# Design review: an antibody Fv against a Cnu family protein

The starting design was an antibody Fv that sat across the helices and C-terminal tail of its target, a Cnu family protein from Enterobacteriaceae. All structures and binding outcomes here were computed, and none was measured in an assay.

Target sequence: MTALDYLMKFRKISSSESLEKLFDHLNYTLTDNNELMNMYRAADHRRAELVSGGRLFDLGCVPKSVWRYVL

Starting design: VH: QVQLQQSGPELVKPGVSVKISCKASGYSFTFLHIYWVKQRPGQGLEWIGWINLRADDTKYNEKFKGKATLTADTSSSTASMQLSSLTSEDSAVYFCARSVFRYFQYWGQGTSVTVSS VL: DIVLTQSPASLAVSLGQRATISCRASESLLYQGYNVLNWYQQKPGQPPKLLIYRASTLKSGIPARFSGSGSRTDFTLTINPVEADDVATYYCQQLKNLPFTFGSGTKLEIK

Binder residues are marked HC (heavy chain) or LC (light chain), and unmarked residues belong to the target. Numbering is sequential along each chain rather than following an antibody scheme.

In CDR-H1, HC Tyr27 lay against Met37 and Tyr40 and hydrogen-bonded to Asp44. CDR-H2 covered Lys64, Trp67 and Arg68, with HC Arg54 forming a salt bridge to Asp44. CDR-H3 reached Glu20, Phe23, Arg47 and the tail residues Val70 and Leu71, while CDR-L2 gathered around Asp24. This design was the first lead.

## Variant 1

Four HC changes came together: serine 28 to aspartate, histidine 33 to tyrosine, arginine 54 to tyrosine and tyrosine 103 to arginine. The result was a poorer predicted binder. HC Arg103 gained salt bridges to Glu20 and Asp24 but sat near the like-charged Arg47. HC Tyr33 lost the hydrogen bond to the Val70 backbone, HC Tyr54 lost the Asp44 salt bridge, and CDR-L2 loosened around Asp24. No single change could be blamed.

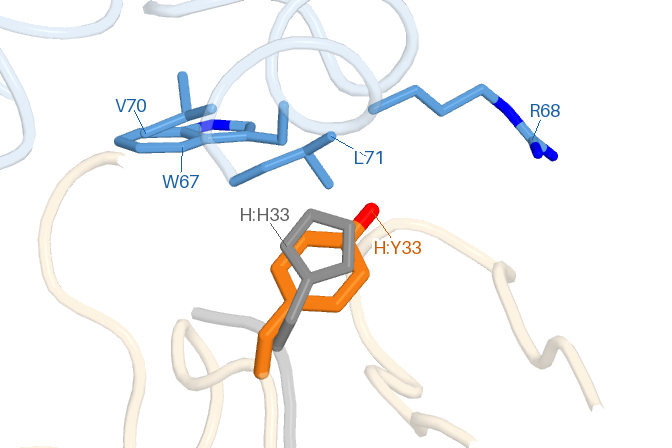
HC histidine 33 to tyrosine near Trp67, Arg68, Val70 and Leu71, with the old side chain gray, the new one orange and target residues blue. Only one of the repeated predictions is pictured each time, with dashes for its possible hydrogen bonds; the text follows the consensus of the predictions, so the two can differ.

## Variant 2

Changing HC arginine 102 to tyrosine weakened the modelled interaction. The tyrosine still touched Leu71, but the backbone-to-backbone hydrogen bond disappeared, as did the contact of HC Trp50 with Leu71. The ring may have altered how CDR-H3 lay along the tail.

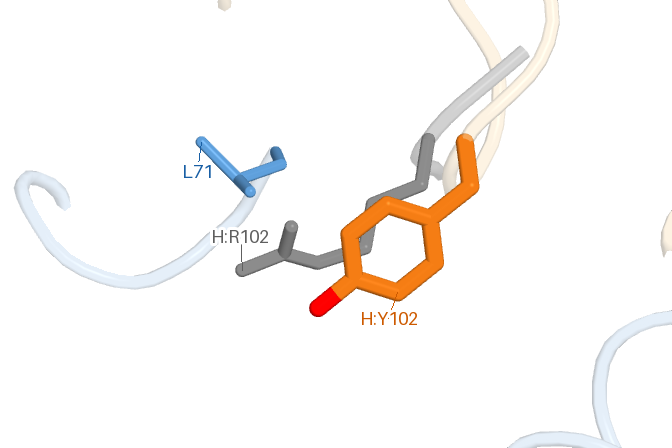
HC arginine 102 to tyrosine beside Leu71.

## Variant 3

HC tyrosine 27 to lysine was strongly disfavored by the calculation. The tyrosine had rested on Met37 and Tyr40 and hydrogen-bonded to Asp44 and the Tyr40 backbone. With lysine, no reliable pose emerged. A flexible, charged chain was presumably a poor substitute for a ring on this largely nonpolar patch.

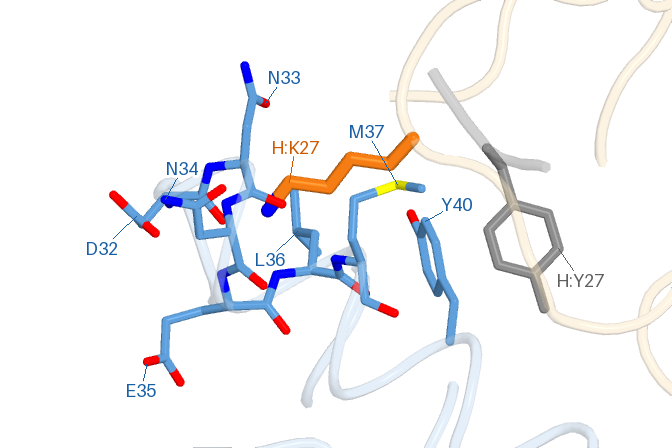
HC tyrosine 27 to lysine, laid onto the earlier pose, near Asn33, Leu36, Met37 and Tyr40.

## Variant 4

With HC arginine 54 changed to glutamate, the modelled interaction became weaker. Contact with Trp67 survived, but the salt bridge to Asp44 did not. Since this change stood alone, it suggested that the positive charge facing Asp44 mattered.

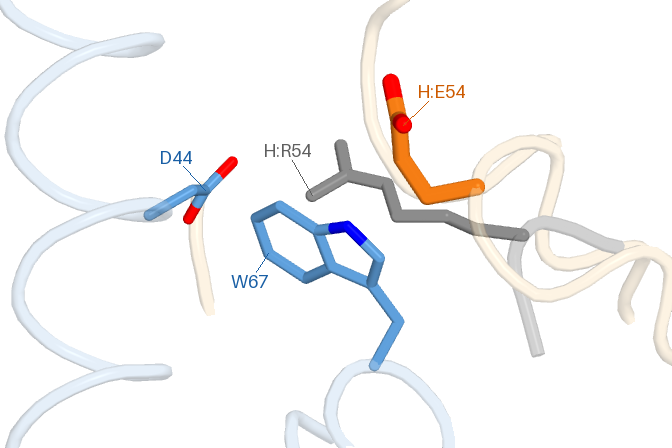
HC arginine 54 to glutamate with Asp44 and Trp67.

## Variant 5

HC tyrosine 103 to leucine gave a poorer predicted binder. The tyrosine had only grazed Glu20 and Phe23, and leucine made no lasting contact. Nearby HC Val100 also lost Phe23, so the tyrosine may have helped shape CDR-H3.

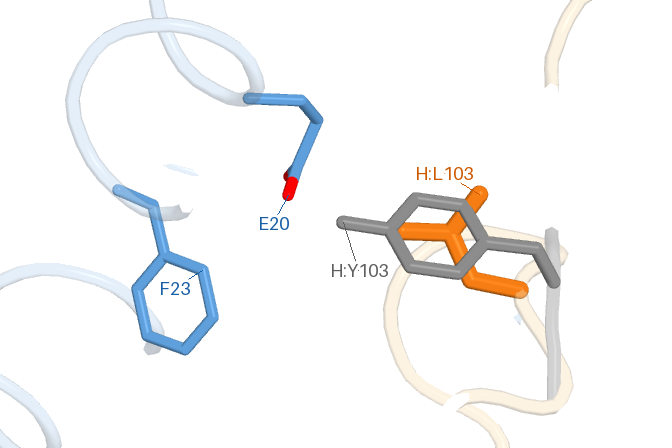
HC tyrosine 103 to leucine near Glu20 and Phe23.

## Variant 6

The calculation disfavored HC tyrosine 27 to proline. Proline touched Asn33 instead of Met37 and Tyr40 and made neither of the tyrosine's hydrogen bonds. As with lysine, losing the aromatic ring and its hydroxyl was the likely cost.

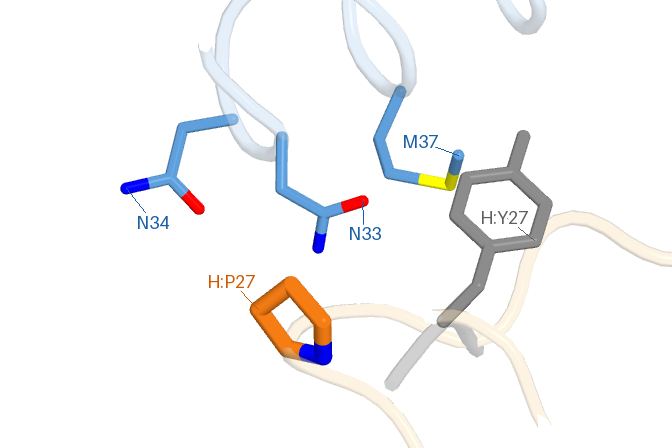
HC tyrosine 27 to proline near Asn33, Asn34 and Met37, with the old binder laid onto the new pose.

## Variant 7

LC serine 60 to threonine strengthened the modelled interaction, and this variant became the current lead. Threonine kept both the backbone and side-chain hydrogen bonds to Asp24, along with the packing against Asp24 and Tyr28. Elsewhere, HC Arg54 gained contact with Val70. The added methyl group may have steadied the loop, though the unchanged local contacts did not explain the gain.

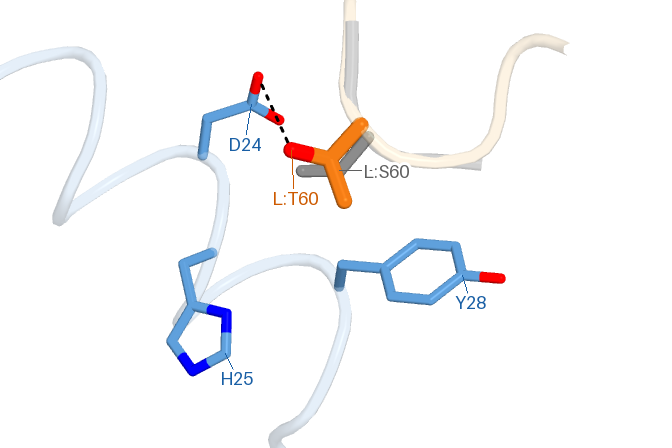
LC serine 60 to threonine beside Asp24, His25 and Tyr28.

## Variant 8

Changing HC phenylalanine 31 to leucine produced a poorer predicted binder. Neither side chain touched the target consistently, so the effect was probably indirect. HC Tyr27 gained Met37 but lost its hydrogen bond to Asp44, and HC Arg54 came away from Val70.

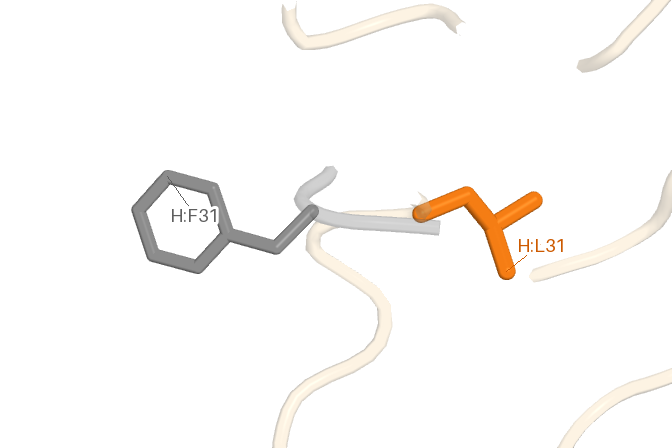
HC phenylalanine 31 to leucine, with the old binder laid onto the new pose and no target residue close enough to draw.

## Variant 9

HC glycine 26 to serine made the modelled interaction much weaker. Glycine had brushed Met37 and Tyr40, whereas serine held no contact, and neighboring HC Tyr27 lost Tyr40 and Asp44. Glycine permits backbone angles that other residues resist, and CDR-H1 may have depended on that freedom.

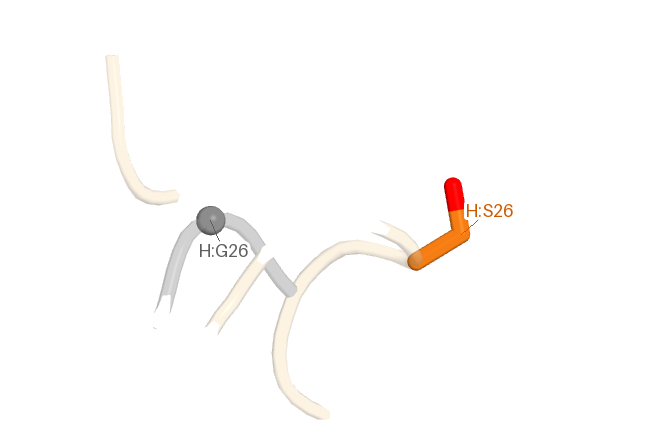
HC glycine 26 to serine, with the old binder laid onto the new pose and no target residue within drawing range.

## Variant 10

HC tyrosine 103 to phenylalanine yielded a far poorer predicted binder. Only a hydroxyl was removed, and the ring still skimmed Glu20, yet HC Arg54 lost both Asp44 and Val70. The faint local contacts did not account for so large an effect. Together with the leucine result, it suggested that hydrophobic bulk alone was insufficient here.

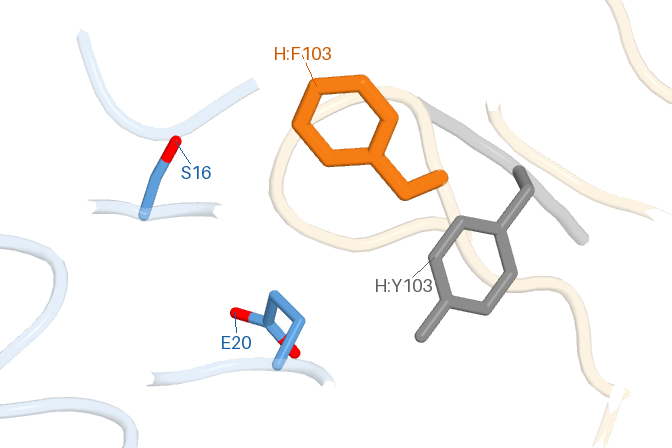
HC tyrosine 103 to phenylalanine near Ser16 and Glu20, with the old binder laid onto the new pose.

## Variant 11

HC alanine 55 to isoleucine was disfavored by the calculation. Alanine had fitted against Trp67 and Arg68, while isoleucine kept Arg68 and traded Trp67 for Lys64. HC Arg54 lost Val70, and HC Arg98 lost a salt bridge to Asp44. The branched side chain may have been too large for CDR-H2 to sit as before.

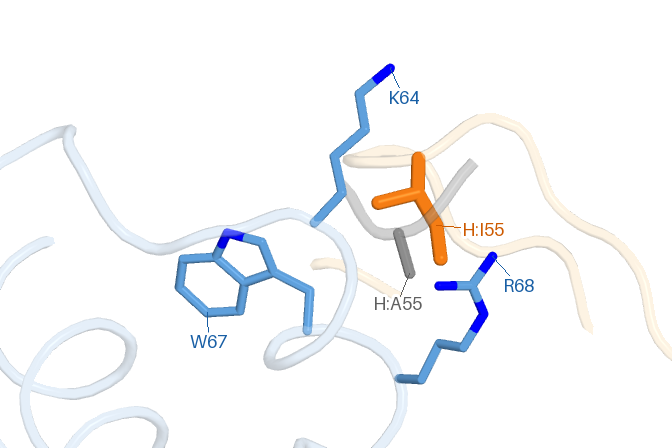
HC alanine 55 to isoleucine among Lys64, Trp67 and Arg68.

## Variant 12

The modelled interaction weakened when HC tyrosine 106 was changed to histidine. In the current lead, the tyrosine hydrogen-bonded to both Asn27 and Tyr40. Histidine bonded to Tyr40 and packed against it but missed Asn27, perhaps because it is shorter. HC Tyr27 also lost its bond to Asp44.

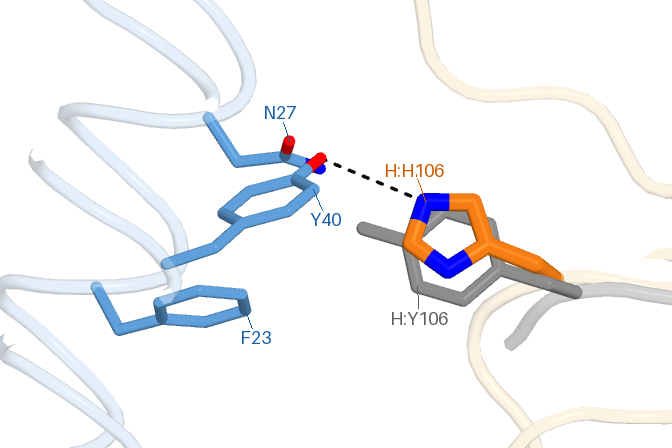
HC tyrosine 106 to histidine near Phe23, Asn27 and Tyr40.

## Variant 13

HC arginine 54 to tyrosine, this time alone, gave a poorer predicted binder. The ring kept Trp67 but gave up the Asp44 salt bridge and the packing and backbone hydrogen bond at Val70. Like glutamate, it suggested that touching Trp67 could not replace arginine's charge and reach.

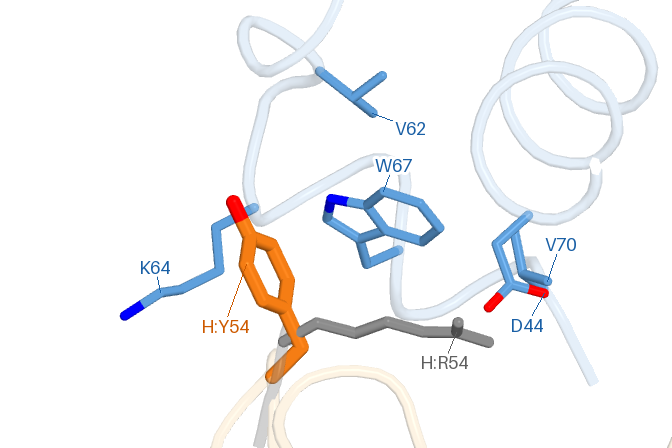
HC arginine 54 to tyrosine with Asp44, Lys64, Trp67 and Val70.

## Variant 14

The calculation strongly disfavored HC aspartate 56 to phenylalanine. Both residues lay against Lys64, but the ring offered no negative charge to complement it. HC Ala55 also lost Trp67, and HC Arg54 lost Val70. The lost charge, a disturbed CDR-H2 turn or both may have been responsible.

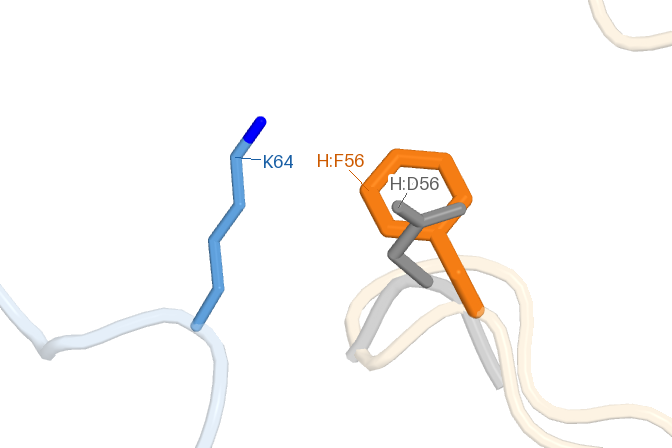
HC aspartate 56 to phenylalanine beside Lys64.

## Variant 15

This variant combined HC isoleucine 34 to alanine, HC tyrosine 35 to asparagine, HC phenylalanine 101 to tyrosine and LC leucine 58 to tyrosine. It was a better predicted binder and became the current lead, carrying all four changes forward.

The pose shifted. HC Tyr101 kept Glu20, Arg47 and Val70 and exchanged Val51 for Leu71, placing a more polar ring among charged neighbors. LC Tyr58 lightly touched Tyr28, where leucine had grazed Asp24. HC Ala34 and HC Asn35 made no stable target contact. HC Val2 and HC Tyr27 moved from Tyr40 to Met37, and the HC Gly26 backbone bonded to Asn33. The gain could not be assigned to any one change.

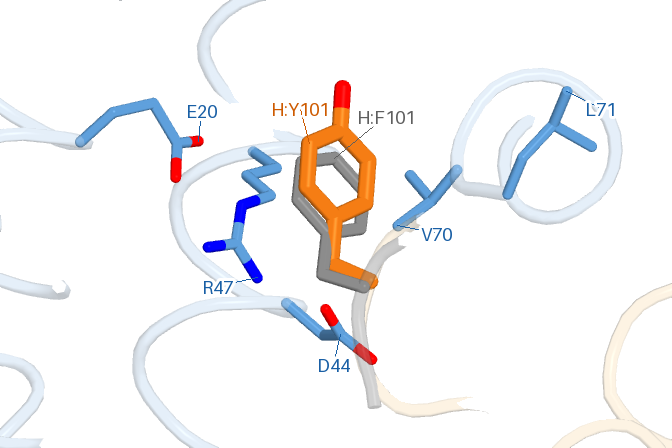
HC phenylalanine 101 to tyrosine near Glu20, Arg47, Val70 and Leu71, with the old binder laid onto the new pose.

## Variant 16

HC aspartate 57 to tyrosine weakened the modelled interaction. The ring packed against Arg68, which aspartate had only just reached, but it removed a negative charge near that arginine. HC Gly26 also lost Asn33, and HC Phe31 lost Arg41 and Asp44. The extra local packing apparently did not make up for these losses.

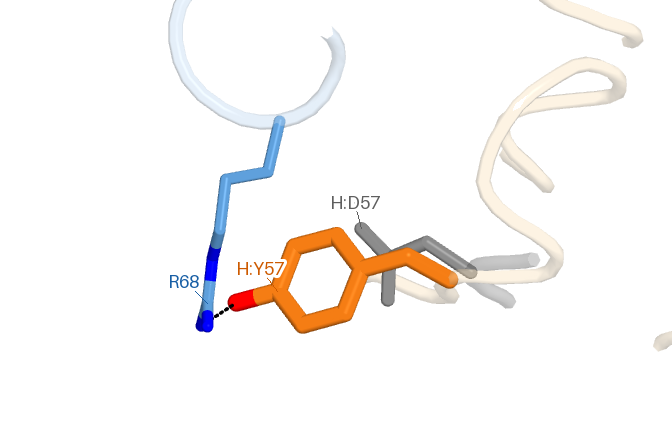
HC aspartate 57 to tyrosine beside Arg68.

## Variant 17

HC phenylalanine 31 to leucine, repeated on the current lead, was favored by the calculation and was kept. In the shifted pose, phenylalanine lay against Tyr40, Arg41 and Asp44. Leucine kept the first two and exchanged Asp44 for Met37, a more suitable partner for a nonpolar chain, while HC Ser28 gained a hydrogen bond to Arg41. The contrast with variant 8 probably arose because this position now met the target.

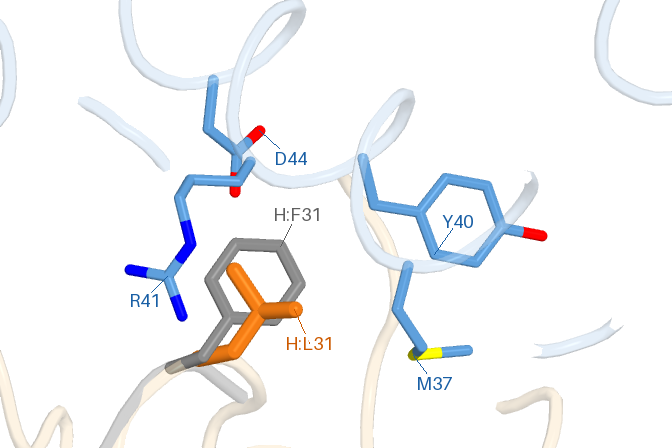
HC phenylalanine 31 to leucine among Met37, Tyr40, Arg41 and Asp44.

## The final design and what the target wants

Variant 17 was the best design overall, a far better predicted binder than the start, with a confidently modelled interface. It carried HC Leu31, HC Ala34, HC Asn35, HC Tyr101, LC Tyr58 and LC Thr60.

Final design: VH: QVQLQQSGPELVKPGVSVKISCKASGYSFTLLHANWVKQRPGQGLEWIGWINLRADDTKYNEKFKGKATLTADTSSSTASMQLSSLTSEDSAVYFCARSVYRYFQYWGQGTSVTVSS VL: DIVLTQSPASLAVSLGQRATISCRASESLLYQGYNVLNWYQQKPGQPPKLLIYRASTYKTGIPARFSGSGSRTDFTLTINPVEADDVATYYCQQLKNLPFTFGSGTKLEIK

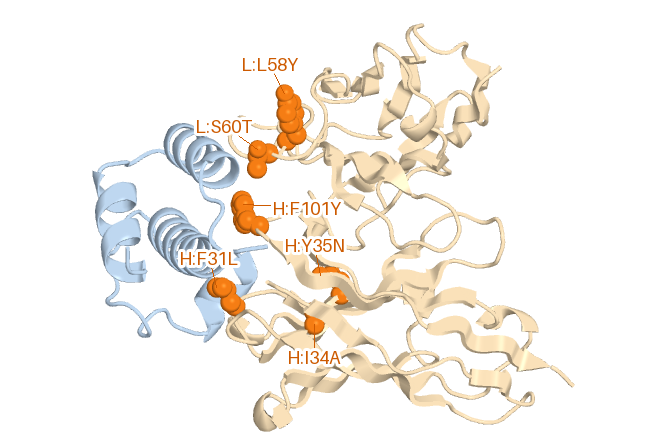
The whole final complex, with the target pale blue, the binder pale orange and side chains that differ from the start as orange spheres.

The predictions favored nonpolar cover over Met37 and Tyr40, supplied by HC Tyr27 and, once the pose had shifted, HC Leu31. They also favored keeping HC Gly26 beside the tyrosine. In CDR-H2, they preferred a positive HC Arg54 facing Asp44, a small HC Ala55 against Trp67, and acidic HC Asp56 and HC Asp57 near Lys64 and Arg68.

At the tail, the favored design held Leu71 with HC His33, HC Trp50, HC Tyr101 and the backbone of HC Arg102. Tyrosine was preferred at HC 106 and at HC 103, whose final contact was a hydrogen bond to Asn27. The acidic Glu20 and Asp24 were met by LC Arg54 and LC Tyr53, though neither was varied. Threonine was favored at LC 60, although it held no steady contact in the final pose.

The predictions argued against replacing charged CDR-H2 residues with aromatic rings, adding bulk at HC 55, or giving up HC Gly26, HC Tyr27 or the hydroxyl of HC Tyr103. Most of these preferences were established before the pose shifted, and HC 31 showed that a change disfavored in one pose could be favored in another.